Biochemist: The target is 14-3-3-like protein 16r, possibly just one domain of it: MRICKDIANTELAPTHPIRLGLALNFSVFHYEILNSPDRACNLAKQAFDEAIAELDTLGEESYKDSTLIMQLLRDNLTLWTSDMQDDNSEEIKEAAPKPDNE

The starting minibinder is: GKRRRRRLRRRVLKLFTNIDRLIRKLLRKSSRNISKSDADEIRDKFEDFISKVIKVFADDDDDDDEDGLEEIEEILIEFQDELIELVEEIEKRQ

Here is the predicted structure of the unmutated complex.
């Protein structure tokens, strides 16, 4: 069963705070309990990106709630991506600035 | 009316953050020792919780938020209680 698709198929707008809250809790569950950081990041990124794409659906009464949860999703993505890079840092990907032609 | 709906929404959002803290607490105390069976049980409870919340919003009568938010609050409290109970069971086995 694909719960992430169920959340995306709900009648709630991507910016609805309850939809965002479900995505937040489920992504944290994948990261912390299932030890599935890639899937956790995909869930959080998808929820965040879909909300960003439809910011015009923010309701006047709930926009503060929605943007708070979107910030939490982004904070988790930032943290989790850093943690995954640290786990892979023996490969030295963080030396990444790429110059250019010189 | 609108004041009651705002209070309900804040309580619902607070419950979401409480659940987030419970999931993280479960990891810190039990995740290194959590069995696949326990993880599967938590997954089943999570999927059931998400399905219940989604069904509230598939309902055509409670889109006015107050009755739907009350129902969501009850679902969240039930899930929170189930997580607390499971954490306690896991702790007893350690």

Where do they meet?

Structural biologist: Binder helices 1 and 2 lie across a mostly helical surface. The target offers nonpolar I18, L22, F26, V28 and F29 around polar N25, with acidic E32 and E61 nearby. The structures and all effects on binding are model predictions, with no measurement behind them.

Biochemist: What does D20T, in helix 1, do?

Structural biologist: Computed binding stays about level. Threonine keeps aspartate's contact with target V28 and adds a hydrogen bond to target N25, to no evident benefit. The starting sequence remains the working design.

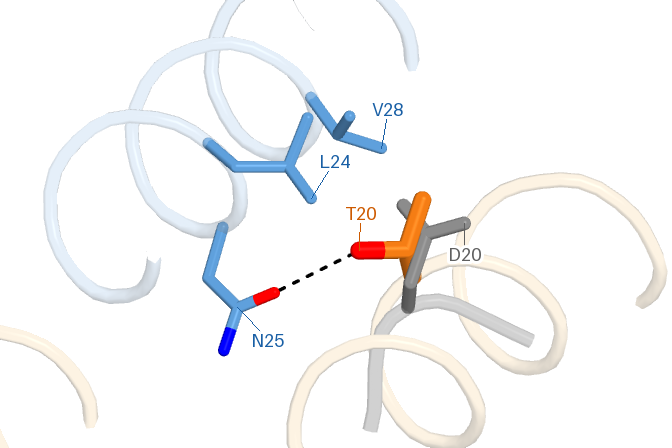
D20T near target L24, N25 and V28, with the old side chain gray, the new one orange and target residues blue. Only one of the repeated predictions is pictured each time, with dashes for its possible hydrogen bonds; the text goes by what most predictions agree on, which may be fewer bonds.

Biochemist: And R9M, in the same helix?

Structural biologist: That is a predicted gain, and it enters the working design. Arginine forms a salt bridge with target E61 and a hydrogen bond to its backbone; methionine instead rests against target P17 and I18. Covering that nonpolar patch may be worth more than the charge pair.

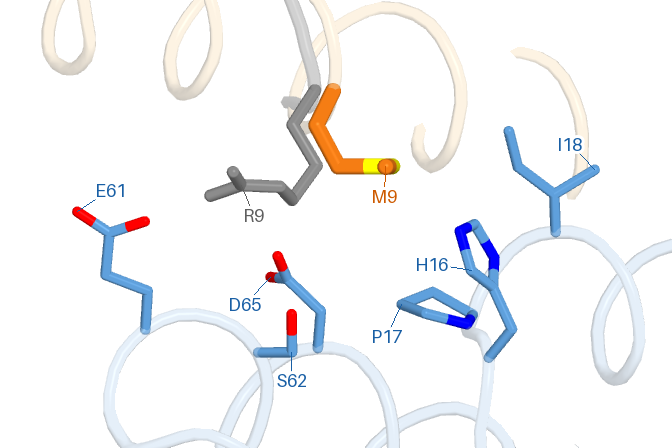
R9M with target H16, P17, I18, E61, S62 and D65.

Biochemist: What about D20M?

Structural biologist: The modelled interaction gets stronger, so M20 is kept. Aspartate only grazes target N25 and V28 here, whereas methionine settles against L24 and V28. Its longer, nonpolar chain probably suits those residues, although binder F16 loses contact with target N25.

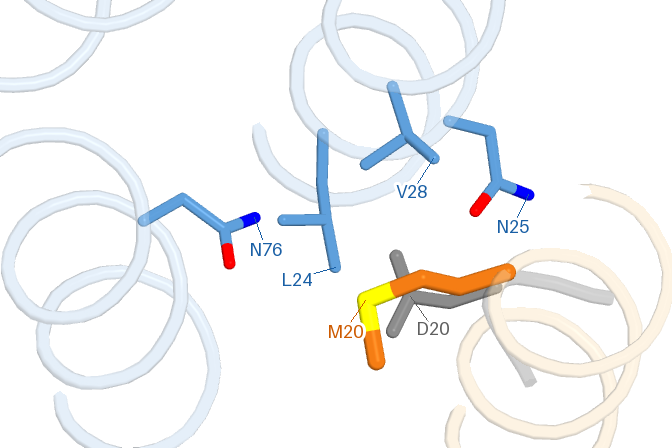
D20M with target L24, N25, V28 and N76.

Biochemist: How does N33P fare, in the loop between those helices?

Structural biologist: It is favored by the calculation and carried forward. Neither residue has a lasting contact with the target, but neighboring binder I34 now meets target I33. Proline restricts the backbone and may hold the loop in a useful shape.

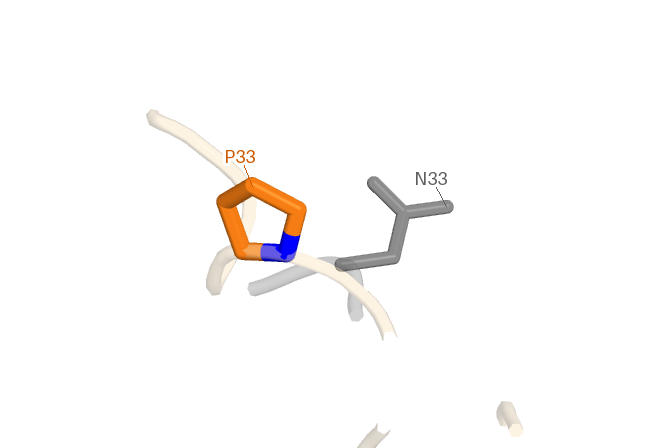
N33P, with no target residue near enough to draw.

Biochemist: What happens with F46L, in helix 2?

Structural biologist: Computed binding goes down sharply, so F46 stays. Its ring lies against target N25, F26 and F29, while leucine reaches only F26 and F29. The smaller side chain probably fills the site poorly, and new contacts elsewhere, including a salt bridge from binder R6 to target E61, don't compensate.

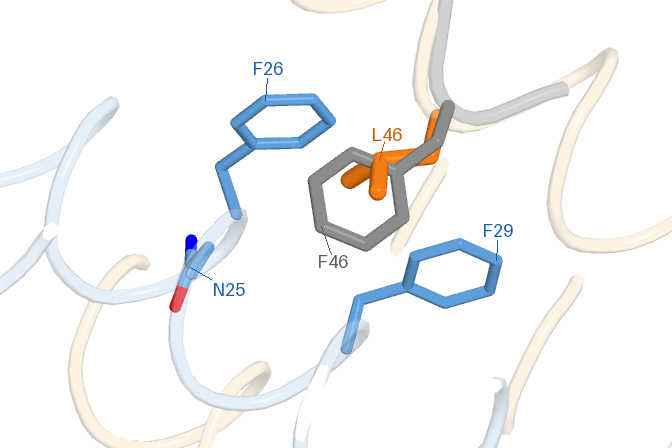
F46L with target N25, F26 and F29.

Biochemist: Back in helix 1, what about M9Q?

Structural biologist: A predicted loss, and methionine remains. Glutamine trades the packing against target P17 and I18 for hydrogen bonds to S62 and D65. Since both arginine and glutamine trail methionine, nonpolar contact seems more useful here than polar bonds, which compete with water.

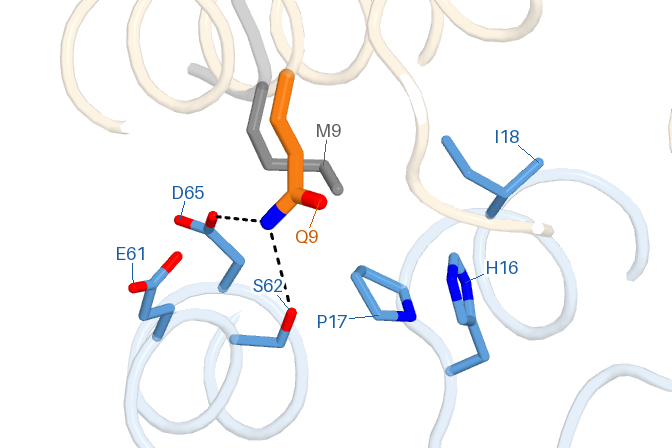
M9Q with target H16, P17, I18, E61, S62 and D65.

Biochemist: And L27F, farther along that helix?

Structural biologist: The calculation is essentially indifferent, and the change isn't adopted. Leucine just brushes target E32. Phenylalanine reaches target I33, but binder L26 and I34 both lose contact with that residue, so the exchange may cancel out.

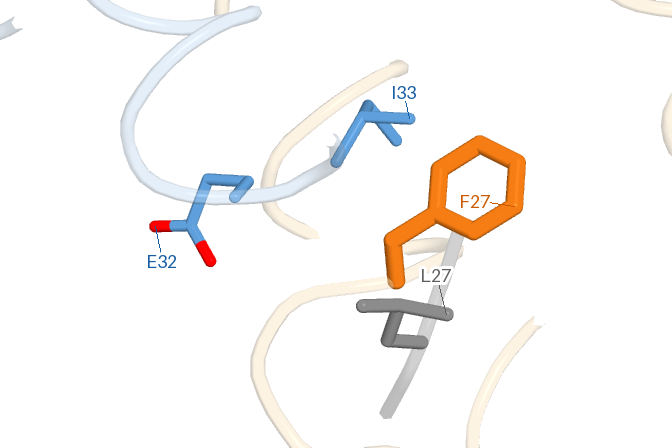
L27F beside target E32 and I33.

Biochemist: What does I19F do in helix 1?

Structural biologist: The modelled interaction gets much weaker, and this candidate is dropped. Isoleucine sits against target N25, but phenylalanine finds no stable contact. The binder shifts, its L13 moving from target P17, D65 and I69 to I18 and G21. The ring may be too bulky for the original arrangement.

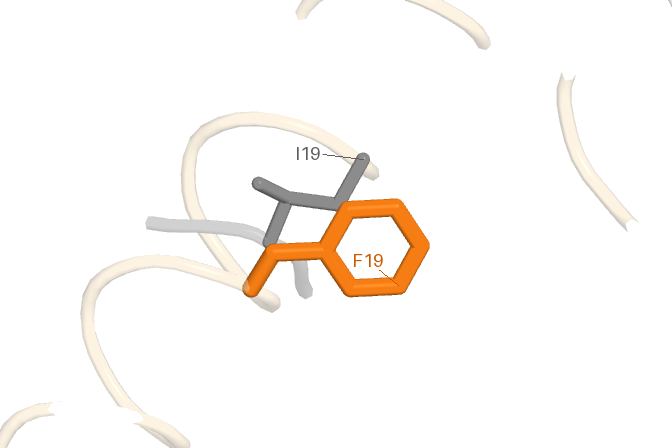
I19F, with the old binder overlaid on the new pose and no target residue near enough to draw.

Biochemist: How about R5Y, near the start of helix 1?

Structural biologist: Predicted binding hardly moves, so R5 stays. Arginine's salt bridge to target E61 disappears, and tyrosine only skims target H16. The contacts don't explain why that is tolerated.

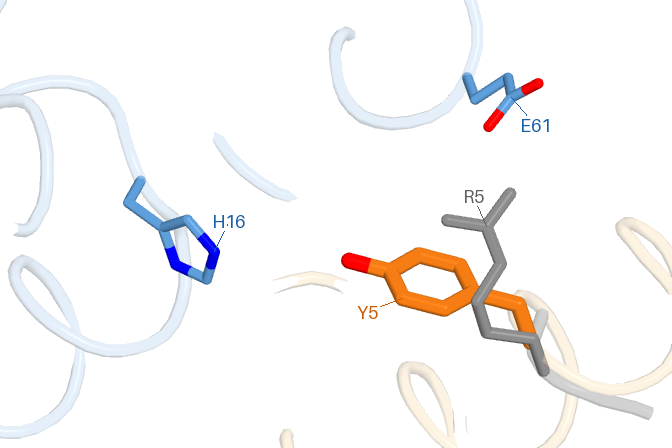
R5Y beside target H16 and E61.

Biochemist: And R5M?

Structural biologist: That one is disfavored by the calculation and set aside. Methionine gives up the bridge to target E61 without finding another partner. Tyrosine loses it too, though, so the bridge alone can't account for the result.

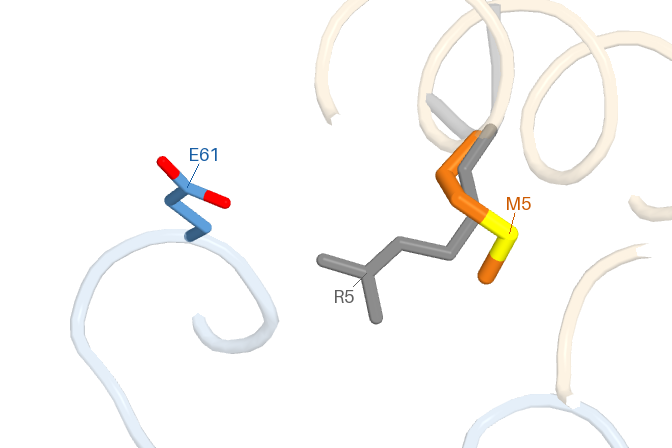
R5M beside target E61.

Biochemist: What comes of F46W?

Structural biologist: A large predicted loss, leaving F46 in place. Tryptophan still touches target N25, F26 and F29, but binder I50 comes away from target I7 and F26. The bigger ring may disturb neighboring packing.

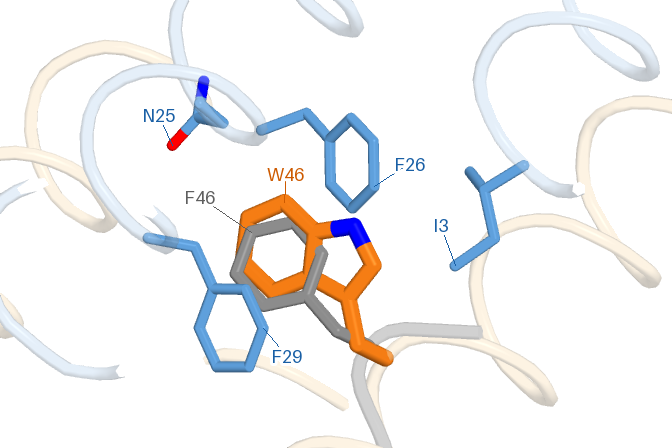
F46W with target I3, N25, F26 and F29.

Biochemist: And F46I?

Structural biologist: It is computed to be strongly unfavorable and isn't kept. Isoleucine retains target F26 and F29 but loses N25, and the binder repositions. With leucine, isoleucine and tryptophan all far behind, the site appears to need phenylalanine's particular size and flat shape.

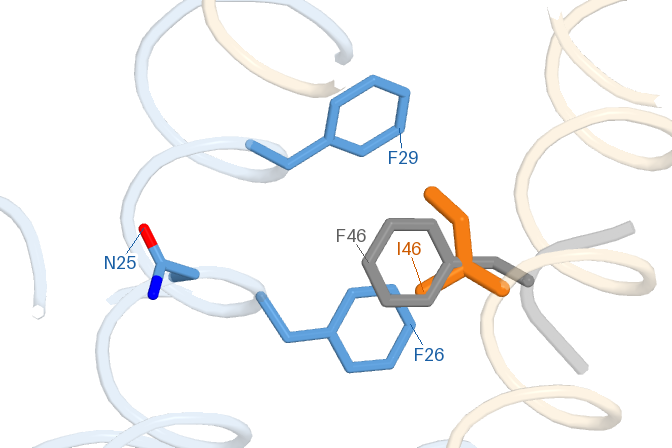
F46I with target N25, F26 and F29.

Biochemist: What about I42D, a turn earlier in helix 2?

Structural biologist: Computed binding goes down steeply, so I42 remains. Isoleucine leans on target F29, whereas aspartate has no steady partner. The pose shifts, and binder I23 and I34 lose contact with target E32 and I33, respectively. A carboxylate is probably a poor match for this nonpolar surface.

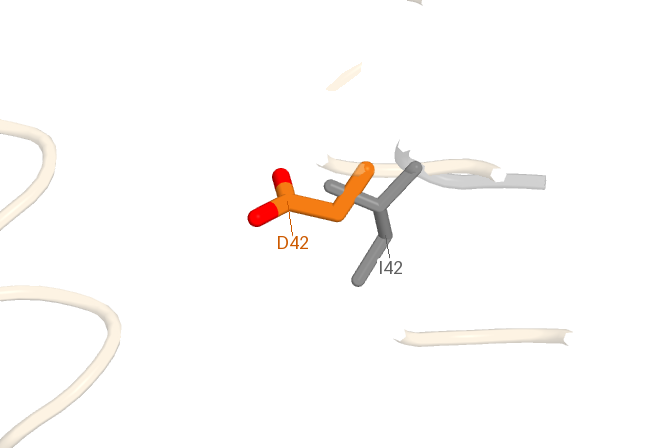
I42D, with the old binder overlaid on the new pose and no target residue near enough to draw.

Biochemist: How does F16M fare in helix 1?

Structural biologist: The modelled interaction weakens, and F16 is retained. Methionine contacts the same target residues, I18, G21 and L22, and adds a backbone hydrogen bond to target N25, but binder I19 loses its contact with N25. A rigid ring may fill this space better than a flexible chain.

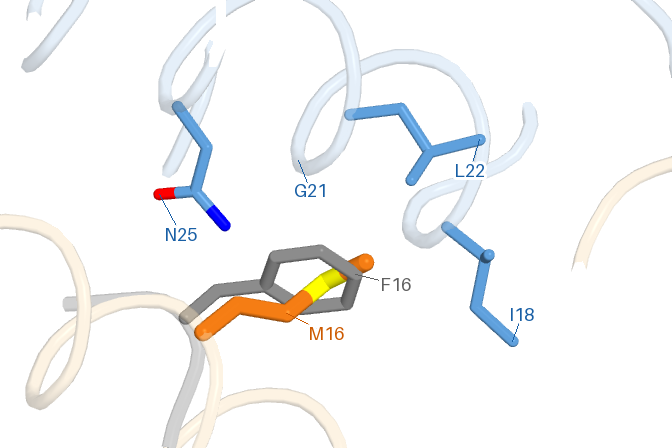
F16M with target I18, G21, L22 and N25.

Biochemist: What does L27R do?

Structural biologist: Computed binding goes up, and R27 joins the working design. Where leucine scarcely reaches target E32, arginine lies against it and forms a salt bridge. Binder R24 also gains a bridge to E32, while binder I42 picks up target I33 and binder L26 loses it. Since phenylalanine brings no gain, the complementary charge is the likely benefit.

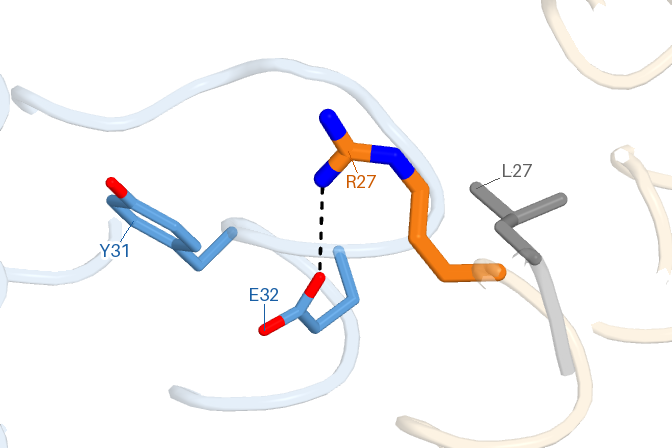
L27R beside target Y31 and E32.

Biochemist: And F49Y, in helix 2?

Structural biologist: The prediction is about unchanged, so F49 stays. Both rings rest on target L22, and tyrosine adds a hydrogen bond to target N25. That bond may only repay the cost of taking polar groups out of water.

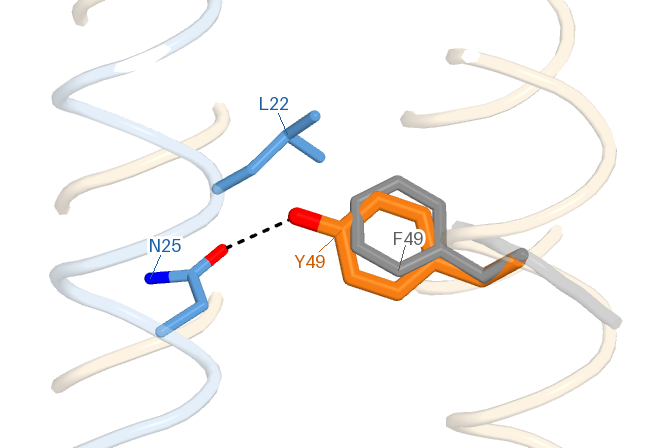
F49Y beside target L22 and N25.

Biochemist: Which candidate is best overall?

Structural biologist: The one carrying R9M+D20M+L27R+N33P, a large predicted gain over the start, with a confidently modelled interface: GKRRRRRLMRRVLKLFTNIMRLIRKLRRKSSRPISKSDADEIRDKFEDFISKVIKVFADDDDDDDEDGLEEIEEILIEFQDELIELVEEIEKRQ

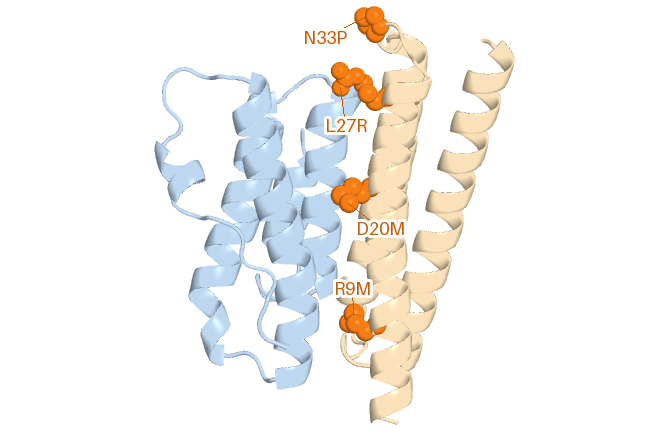
The whole final complex, with the target pale blue, the binder pale orange and side chains that differ from the start as orange spheres.

Biochemist: So what does this target want from a binder?

Structural biologist: The predictions favor a closely fitted nonpolar center: binder F16 against target I18, G21 and L22, binder I19 against target N25, binder I42 against target F29, and binder F46 across target N25, F26 and F29.

Around it, they favor methionine at binder positions 9 and 20, the first ending up against target P17 and D65, the second against target L24 and V28. They also favor proline at binder loop position 33 and arginine at 27, joining binder R24 at target E32. At binder position 5, arginine or tyrosine does better than methionine.

They argue against resizing binder F46 or putting methionine at 16, phenylalanine at 19, aspartate at 42 or glutamine at 9. Extra hydrogen bonds to target N25 bring no predicted gain in these candidates.